Q: What is the target, and where does the binder sit?

A: It is a bacterial YCII-related domain-containing protein. The binder, a nanobody, sits on a mostly helical surface that mixes small nonpolar side chains with acidic ones. All structures and binding changes here are computed predictions, not observations.

Q: These are the sequences, each numbered sequentially, without antibody numbering.

Target: MSEKSAEVEAIKSKMLKKSYYLMFRNVVDGSRVPDLMLDHYQWLINLEKQGKVFASGPMFDKEGEKSAGITVFSTETWEEAEALAADDPFCASGAMEFSLKRWQINEGRINIAVDFSDSTFSIA

Starting binder: QVQLQESGGGLVQPGGSLRLSCAASGTISIKYAMGWYRQAPGKERELVASISRSGKTYYAESVEGRFTISRDNVKNTLYLQMNSLKPEDTAMYYCRDFVRKSWGQGTQVTVSS

Each step changes the baseline, the best binder so far. With Phe98 to Leu and Arg100 to Glu in CDR3, is the binder predicted to retain less affinity?

A: Yes, far less. The binder's Phe98 rests on the target's Cys91 and Ala92, which the smaller Leu only grazes. Arg100 brushes the target's Glu79 and Glu82, whereas Glu makes no lasting contact. Lost packing and charge repulsion could both contribute.

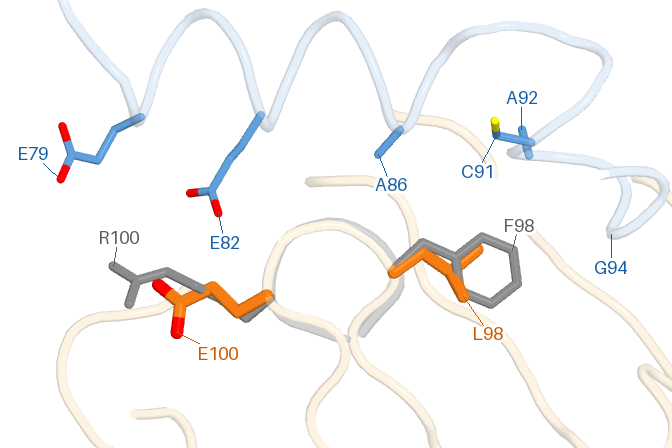
Phe98 to Leu and Arg100 to Glu (old side chains gray, new orange) near the target's Glu79, Glu82, Cys91 and Ala92 (blue). These views use one predicted model apiece and draw its polar contacts as dashes; the text counts only contacts that most of the models share.

Q: Can Ser54 to Arg, in CDR2, be regarded as beneficial for engaging the target?

A: No, it is predicted to be detrimental. Ser54 has no stable contact, and Arg only skims the target's Asn46 and Asp87, which does little to explain the loss.

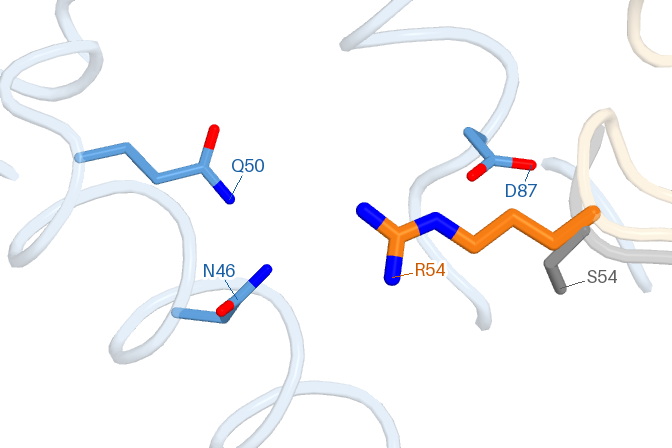
Ser54 to Arg near the target's Asn46, Gln50 and Asp87.

Q: Do Ser54 to Asp and Tyr58 to Val, both in CDR2, make this a weaker binder?

A: Yes, much weaker by prediction, with no reliable placement on the target. Tyr58 lies against the target's Ala92 and Ser93. Val may be too short to replace it, and Asp adds negative charge near an acidic surface.

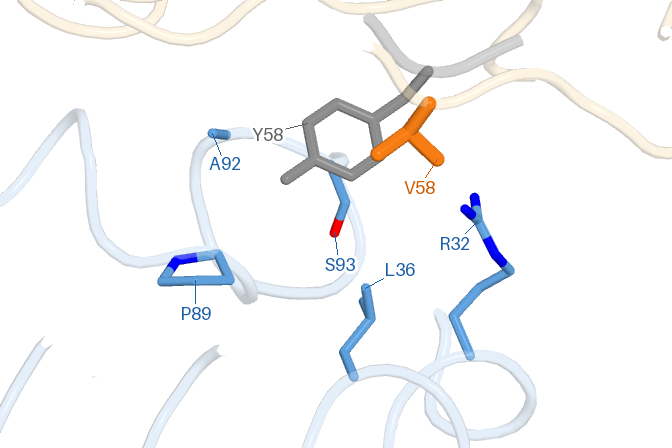
Tyr58 to Val near the target's Pro89, Ala92 and Ser93.

Q: Does the Val99 to Leu variant, in CDR3, retain less affinity?

A: Yes, far less is predicted. Val fits against the target's Glu82, Ala83 and Ala86, while Leu keeps only Glu82. Despite some new packing elsewhere, the binder's Lys101 stops packing on the target's Phe98. The longer side chain probably fits poorly against this helix.

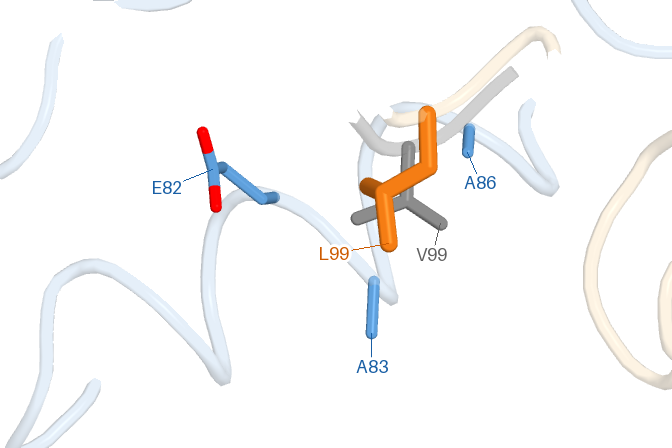
Val99 to Leu beside the target's Glu82, Ala83 and Ala86.

Q: Is Ala33 to Leu, in CDR1, beneficial?

A: No, it is predicted to be severely detrimental, leaving the binding position uncertain. Ala33 sits against the target's Ala86, and such a close fit likely leaves no room for Leu.

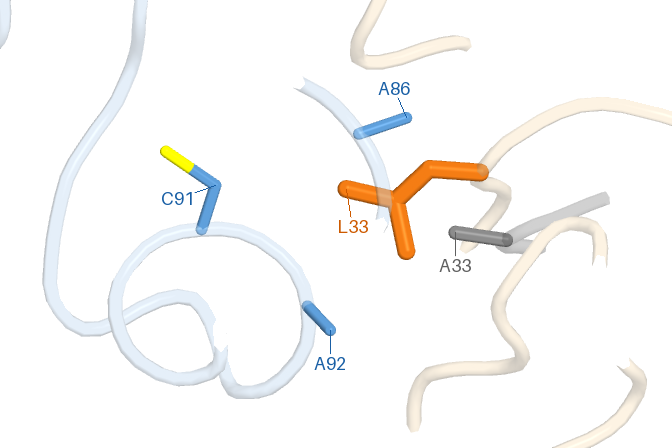
Ala33 to Leu near the target's Ala86, Cys91 and Ala92.

Q: Do Ser50 to Thr and Arg53 to Asn, in CDR2, weaken binding?

A: Yes, the prediction is weaker. Thr keeps Ser50's hydrogen bond to the target's Ala92 backbone. Asn keeps Arg53's backbone bond to the target's Asp87, packs there and bonds to its Ala83 backbone too. These contacts leave the decline unexplained.

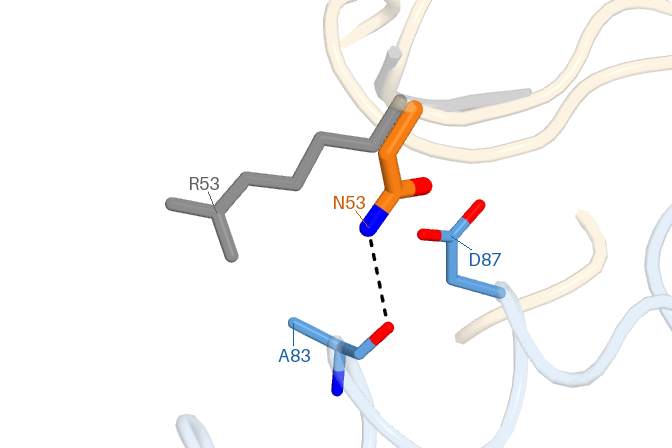
Arg53 to Asn beside the target's Ala83 and Asp87.

Q: With Tyr32 to Arg in CDR1 and Tyr58 to Arg, does the binder retain less affinity?

A: Yes, far less is expected, and no dependable complex emerges. Tyr32 covers the target's Ala83, and Tyr58 its Ala92 and Ser93. Flexible, charged side chains probably replace flat rings poorly, even with acids nearby.

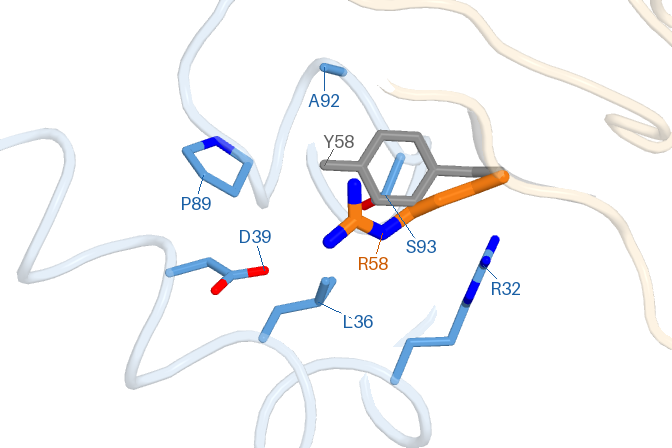
Tyr58 to Arg, overlaid on the earlier design's pose, near the target's Asp39, Ala92 and Ser93.

Q: Can Ser52 to Ile and Arg53 to Ser, in CDR2, be regarded as beneficial?

A: Yes, they are predicted to be beneficial, and both enter the baseline. Ser52 hardly reaches the target's Asp87, but Ile packs against it. Ser53 keeps the backbone bond to Asp87 and adds one through its hydroxyl.

Elsewhere, framework Leu47 meets the target's Ser93, and Tyr58 gains packing on the target's Pro89 and a hydrogen bond to its Asp39. The binder's Arg96 loses a salt bridge to the target's Glu97, and the binder's Phe98 leaves the target's Cys91. The pair may seat CDR2 better, though neither change can be credited alone.

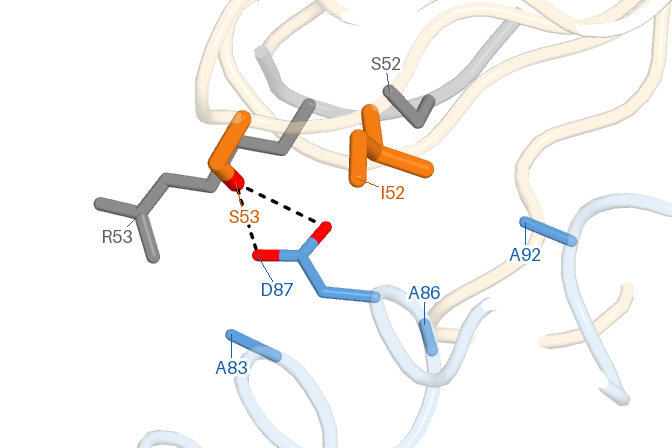
Ser52 to Ile and Arg53 to Ser beside the target's Ala86, Asp87 and Ala92.

Q: Do Ile52 to Glu and Tyr58 to Leu make this new baseline a weaker binder?

A: Yes, much weaker in the model, which cannot place it reliably. Glu would bring a like charge to the target's Asp87, where Ile packs. Leu lacks both Tyr58's hydroxyl for the target's Asp39 and the ring spanning its Leu36, Pro89, Ala92 and Ser93.

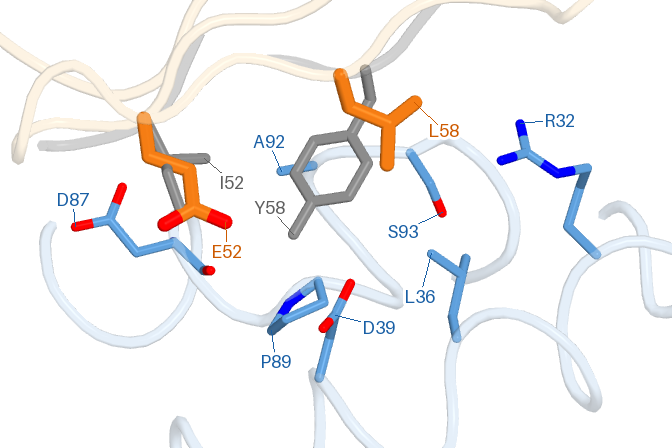
Ile52 to Glu and Tyr58 to Leu near the target's Asp39, Asp87 and Pro89.

Q: Does the variant with Ser50 to Asp and Tyr58 to Asn retain less affinity?

A: Yes, far less is predicted, with no trustworthy binding position. Asp may be a poor substitute for the hydroxyl that bonds to the target's Ala92 backbone, and Asn offers little of Tyr58's packing surface.

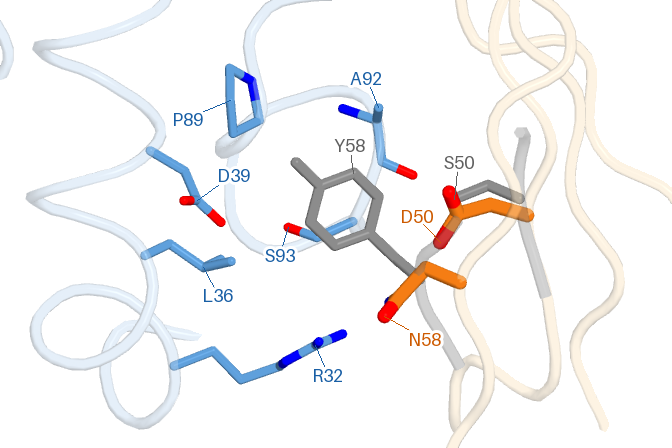
Ser50 to Asp and Tyr58 to Asn near the target's Pro89, Ala92 and Ser93.

Q: Is Ser53 to Thr beneficial?

A: No, it is predicted to be about inconsequential, so Ser stays. Thr preserves the backbone and side-chain hydrogen bonds to the target's Asp87, and its extra methyl seems to be tolerated.

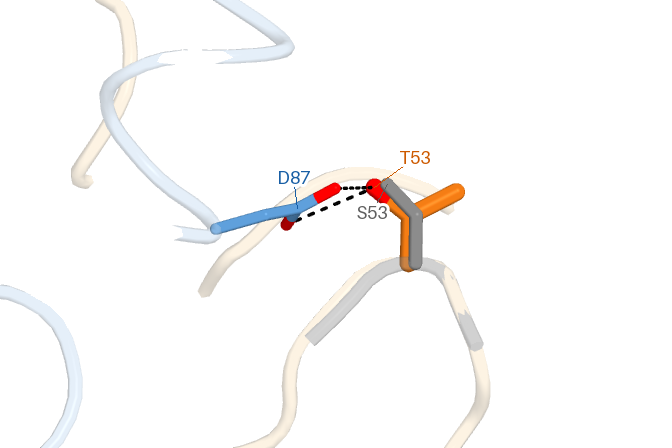
Ser53 to Thr beside the target's Asp87.

Q: Do Lys56 to Phe, in CDR2, and Tyr58 to His weaken binding?

A: Yes, greatly, by prediction. Lys56 forms a salt bridge with the target's Asp39, while Phe finds no steady partner. Of Tyr58's contacts, His keeps only the target's Ser93. Arg96 regains its salt bridge, apparently too little to compensate.

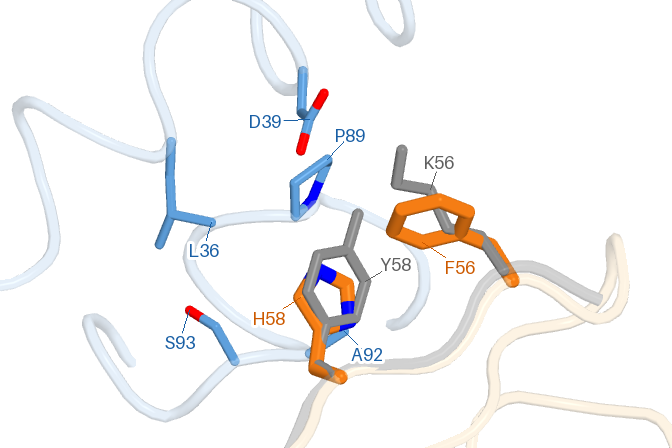
Lys56 to Phe and Tyr58 to His near the target's Leu36, Asp39 and Ser93.

Q: Does the Ile52 to His variant retain less affinity?

A: Yes, less is predicted. His packs on the target's Asp87 as Ile does, bonds to its backbone and reaches its Ala92. Other contacts appear too, but Ser53 loses its backbone bond to Asp87, Tyr58 its bond to the target's Asp39, and Leu47 its packing. The ring may improve its own contacts by displacing its neighbours.

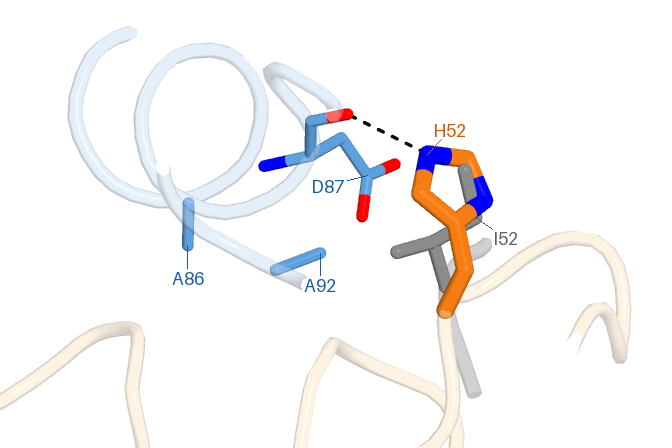
Ile52 to His beside the target's Ala86, Asp87 and Ala92.

Q: Can Ser50 to Glu and Phe98 to Ile be regarded as beneficial?

A: No, they are predicted to be highly detrimental, and the complex becomes uncertain. Both original residues meet the target's Ala92. Glu may crowd that spot with charge, while Ile lacks the ring's broad face.

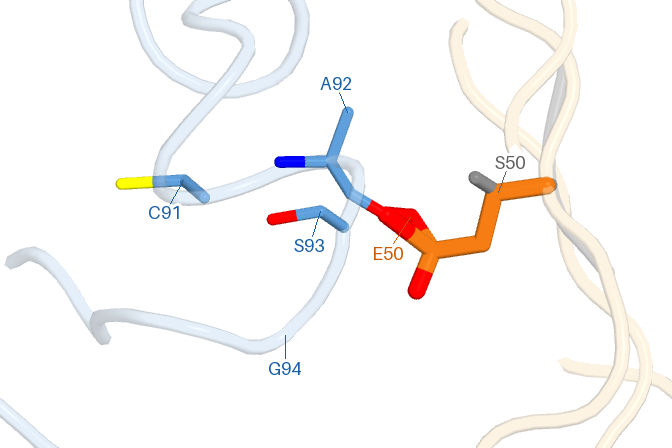
Ser50 to Glu near the target's Cys91, Ala92, Ser93 and Gly94.

Q: Do Ser50 to Val and Tyr58 to Leu make this a weaker binder?

A: Yes, predicted binding is far weaker, with no convincing placement. Val has no hydroxyl for the target's Ala92 backbone, and Leu none for its Asp39, so lost hydrogen bonds are a plausible cause.

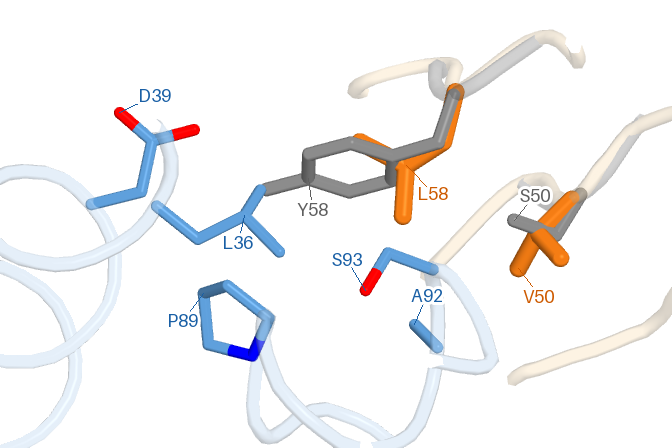
Ser50 to Val and Tyr58 to Leu, overlaid on the earlier design's pose, near the target's Asp39, Ala92 and Ser93.

Q: With Tyr32 to Leu and Ser53 to Glu, does the binder retain less affinity?

A: Yes, less is expected. Leu still packs on the target's Ala83. Glu keeps the backbone bond to the target's Asp87 but replaces the hydroxyl bond with a nearby negative charge, and Tyr58 loses its bond to the target's Asp39. Repulsion is a likely contributor.

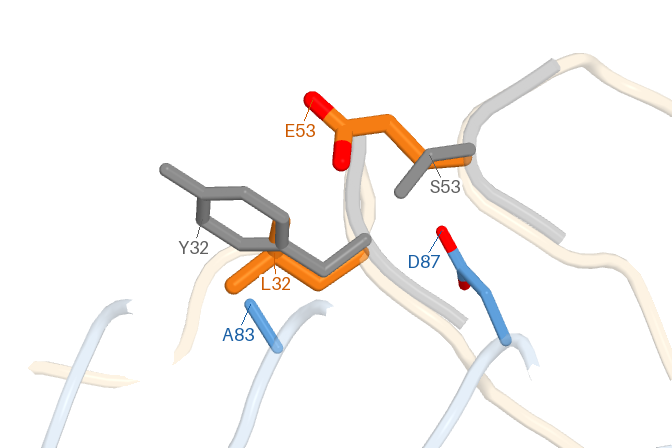
Tyr32 to Leu and Ser53 to Glu beside the target's Ala83 and Asp87.

Q: Is Val99 to Pro beneficial?

A: Yes, it is predicted to be beneficial, and it joins the baseline. By this step Val packs only on the target's Glu82 and Ala83, and Pro reaches Ala86 as well. Its compact ring probably suits the spot where Leu fits poorly, and may stiffen CDR3.

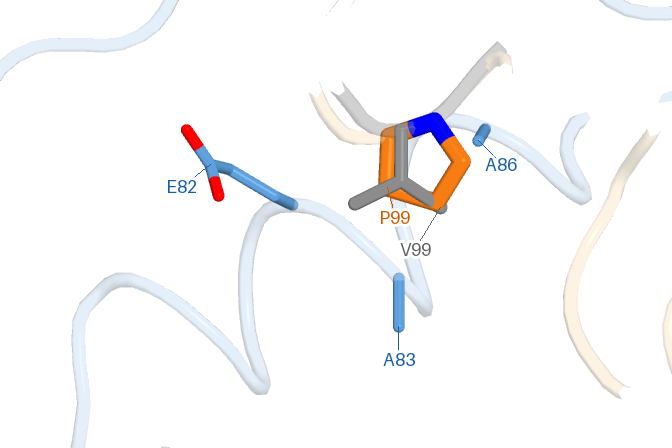
Val99 to Pro beside the target's Glu82, Ala83 and Ala86.

Q: Do Ser50 to Thr and Tyr58 to Leu weaken binding?

A: Yes, it is predicted to be weaker. Thr keeps the bond to the target's Ala92 backbone and adds packing there. Leu touches only Ala92, giving up Tyr58's wider coverage and its bond to the target's Asp39, which probably accounts for much of the loss.

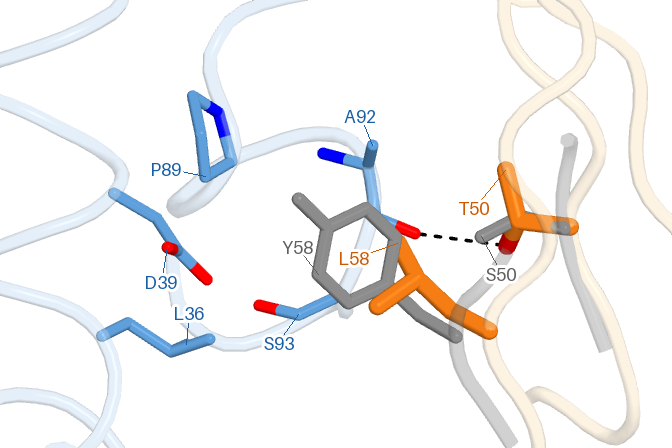
Ser50 to Thr and Tyr58 to Leu near the target's Asp39, Pro89 and Ala92.

Q: Which design is best overall?

A: The one carrying Ser52 to Ile, Arg53 to Ser and Val99 to Pro. It has a confidently modelled interface and is predicted to bind far better than the start.

Final binder: QVQLQESGGGLVQPGGSLRLSCAASGTISIKYAMGWYRQAPGKERELVASIISSGKTYYAESVEGRFTISRDNVKNTLYLQMNSLKPEDTAMYYCRDFPRKSWGQGTQVTVSS

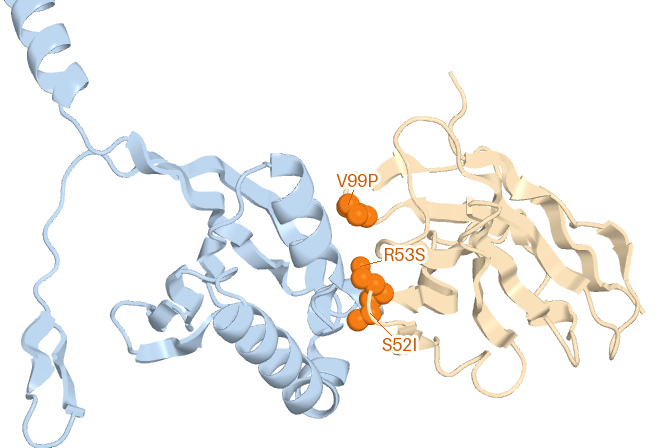
The final complex, with the target pale blue, the binder pale orange and the changed side chains as orange spheres.

Q: What does this target want from a binder?

A: The predictions favor compact residues against the target's Glu82, Ala83 and Ala86, namely Ala33 and Pro99, with Tyr32 alongside. At the target's Asp87, they favor Ile52 for packing and Ser or Thr at 53 for hydrogen bonding. Around the target's Ala92, they favor Ser50 and the binder's Phe98, with Leu47 on neighbouring Ser93. Lys101 bonds to the backbone of the target's Phe98.

Lys56 and Tyr58 hold the target's Asp39, and the Tyr ring also covers a broad patch. Every variant replacing Tyr58 fares worse, though each carries another change too.

The predictions disfavor Leu at 33 or 99, His at 52 and Arg at 54, and, less certainly because those changes come paired, acids in CDR2 or at 100. Extra contacts are not enough, since a side chain seems to help only when its neighbours also stay well placed.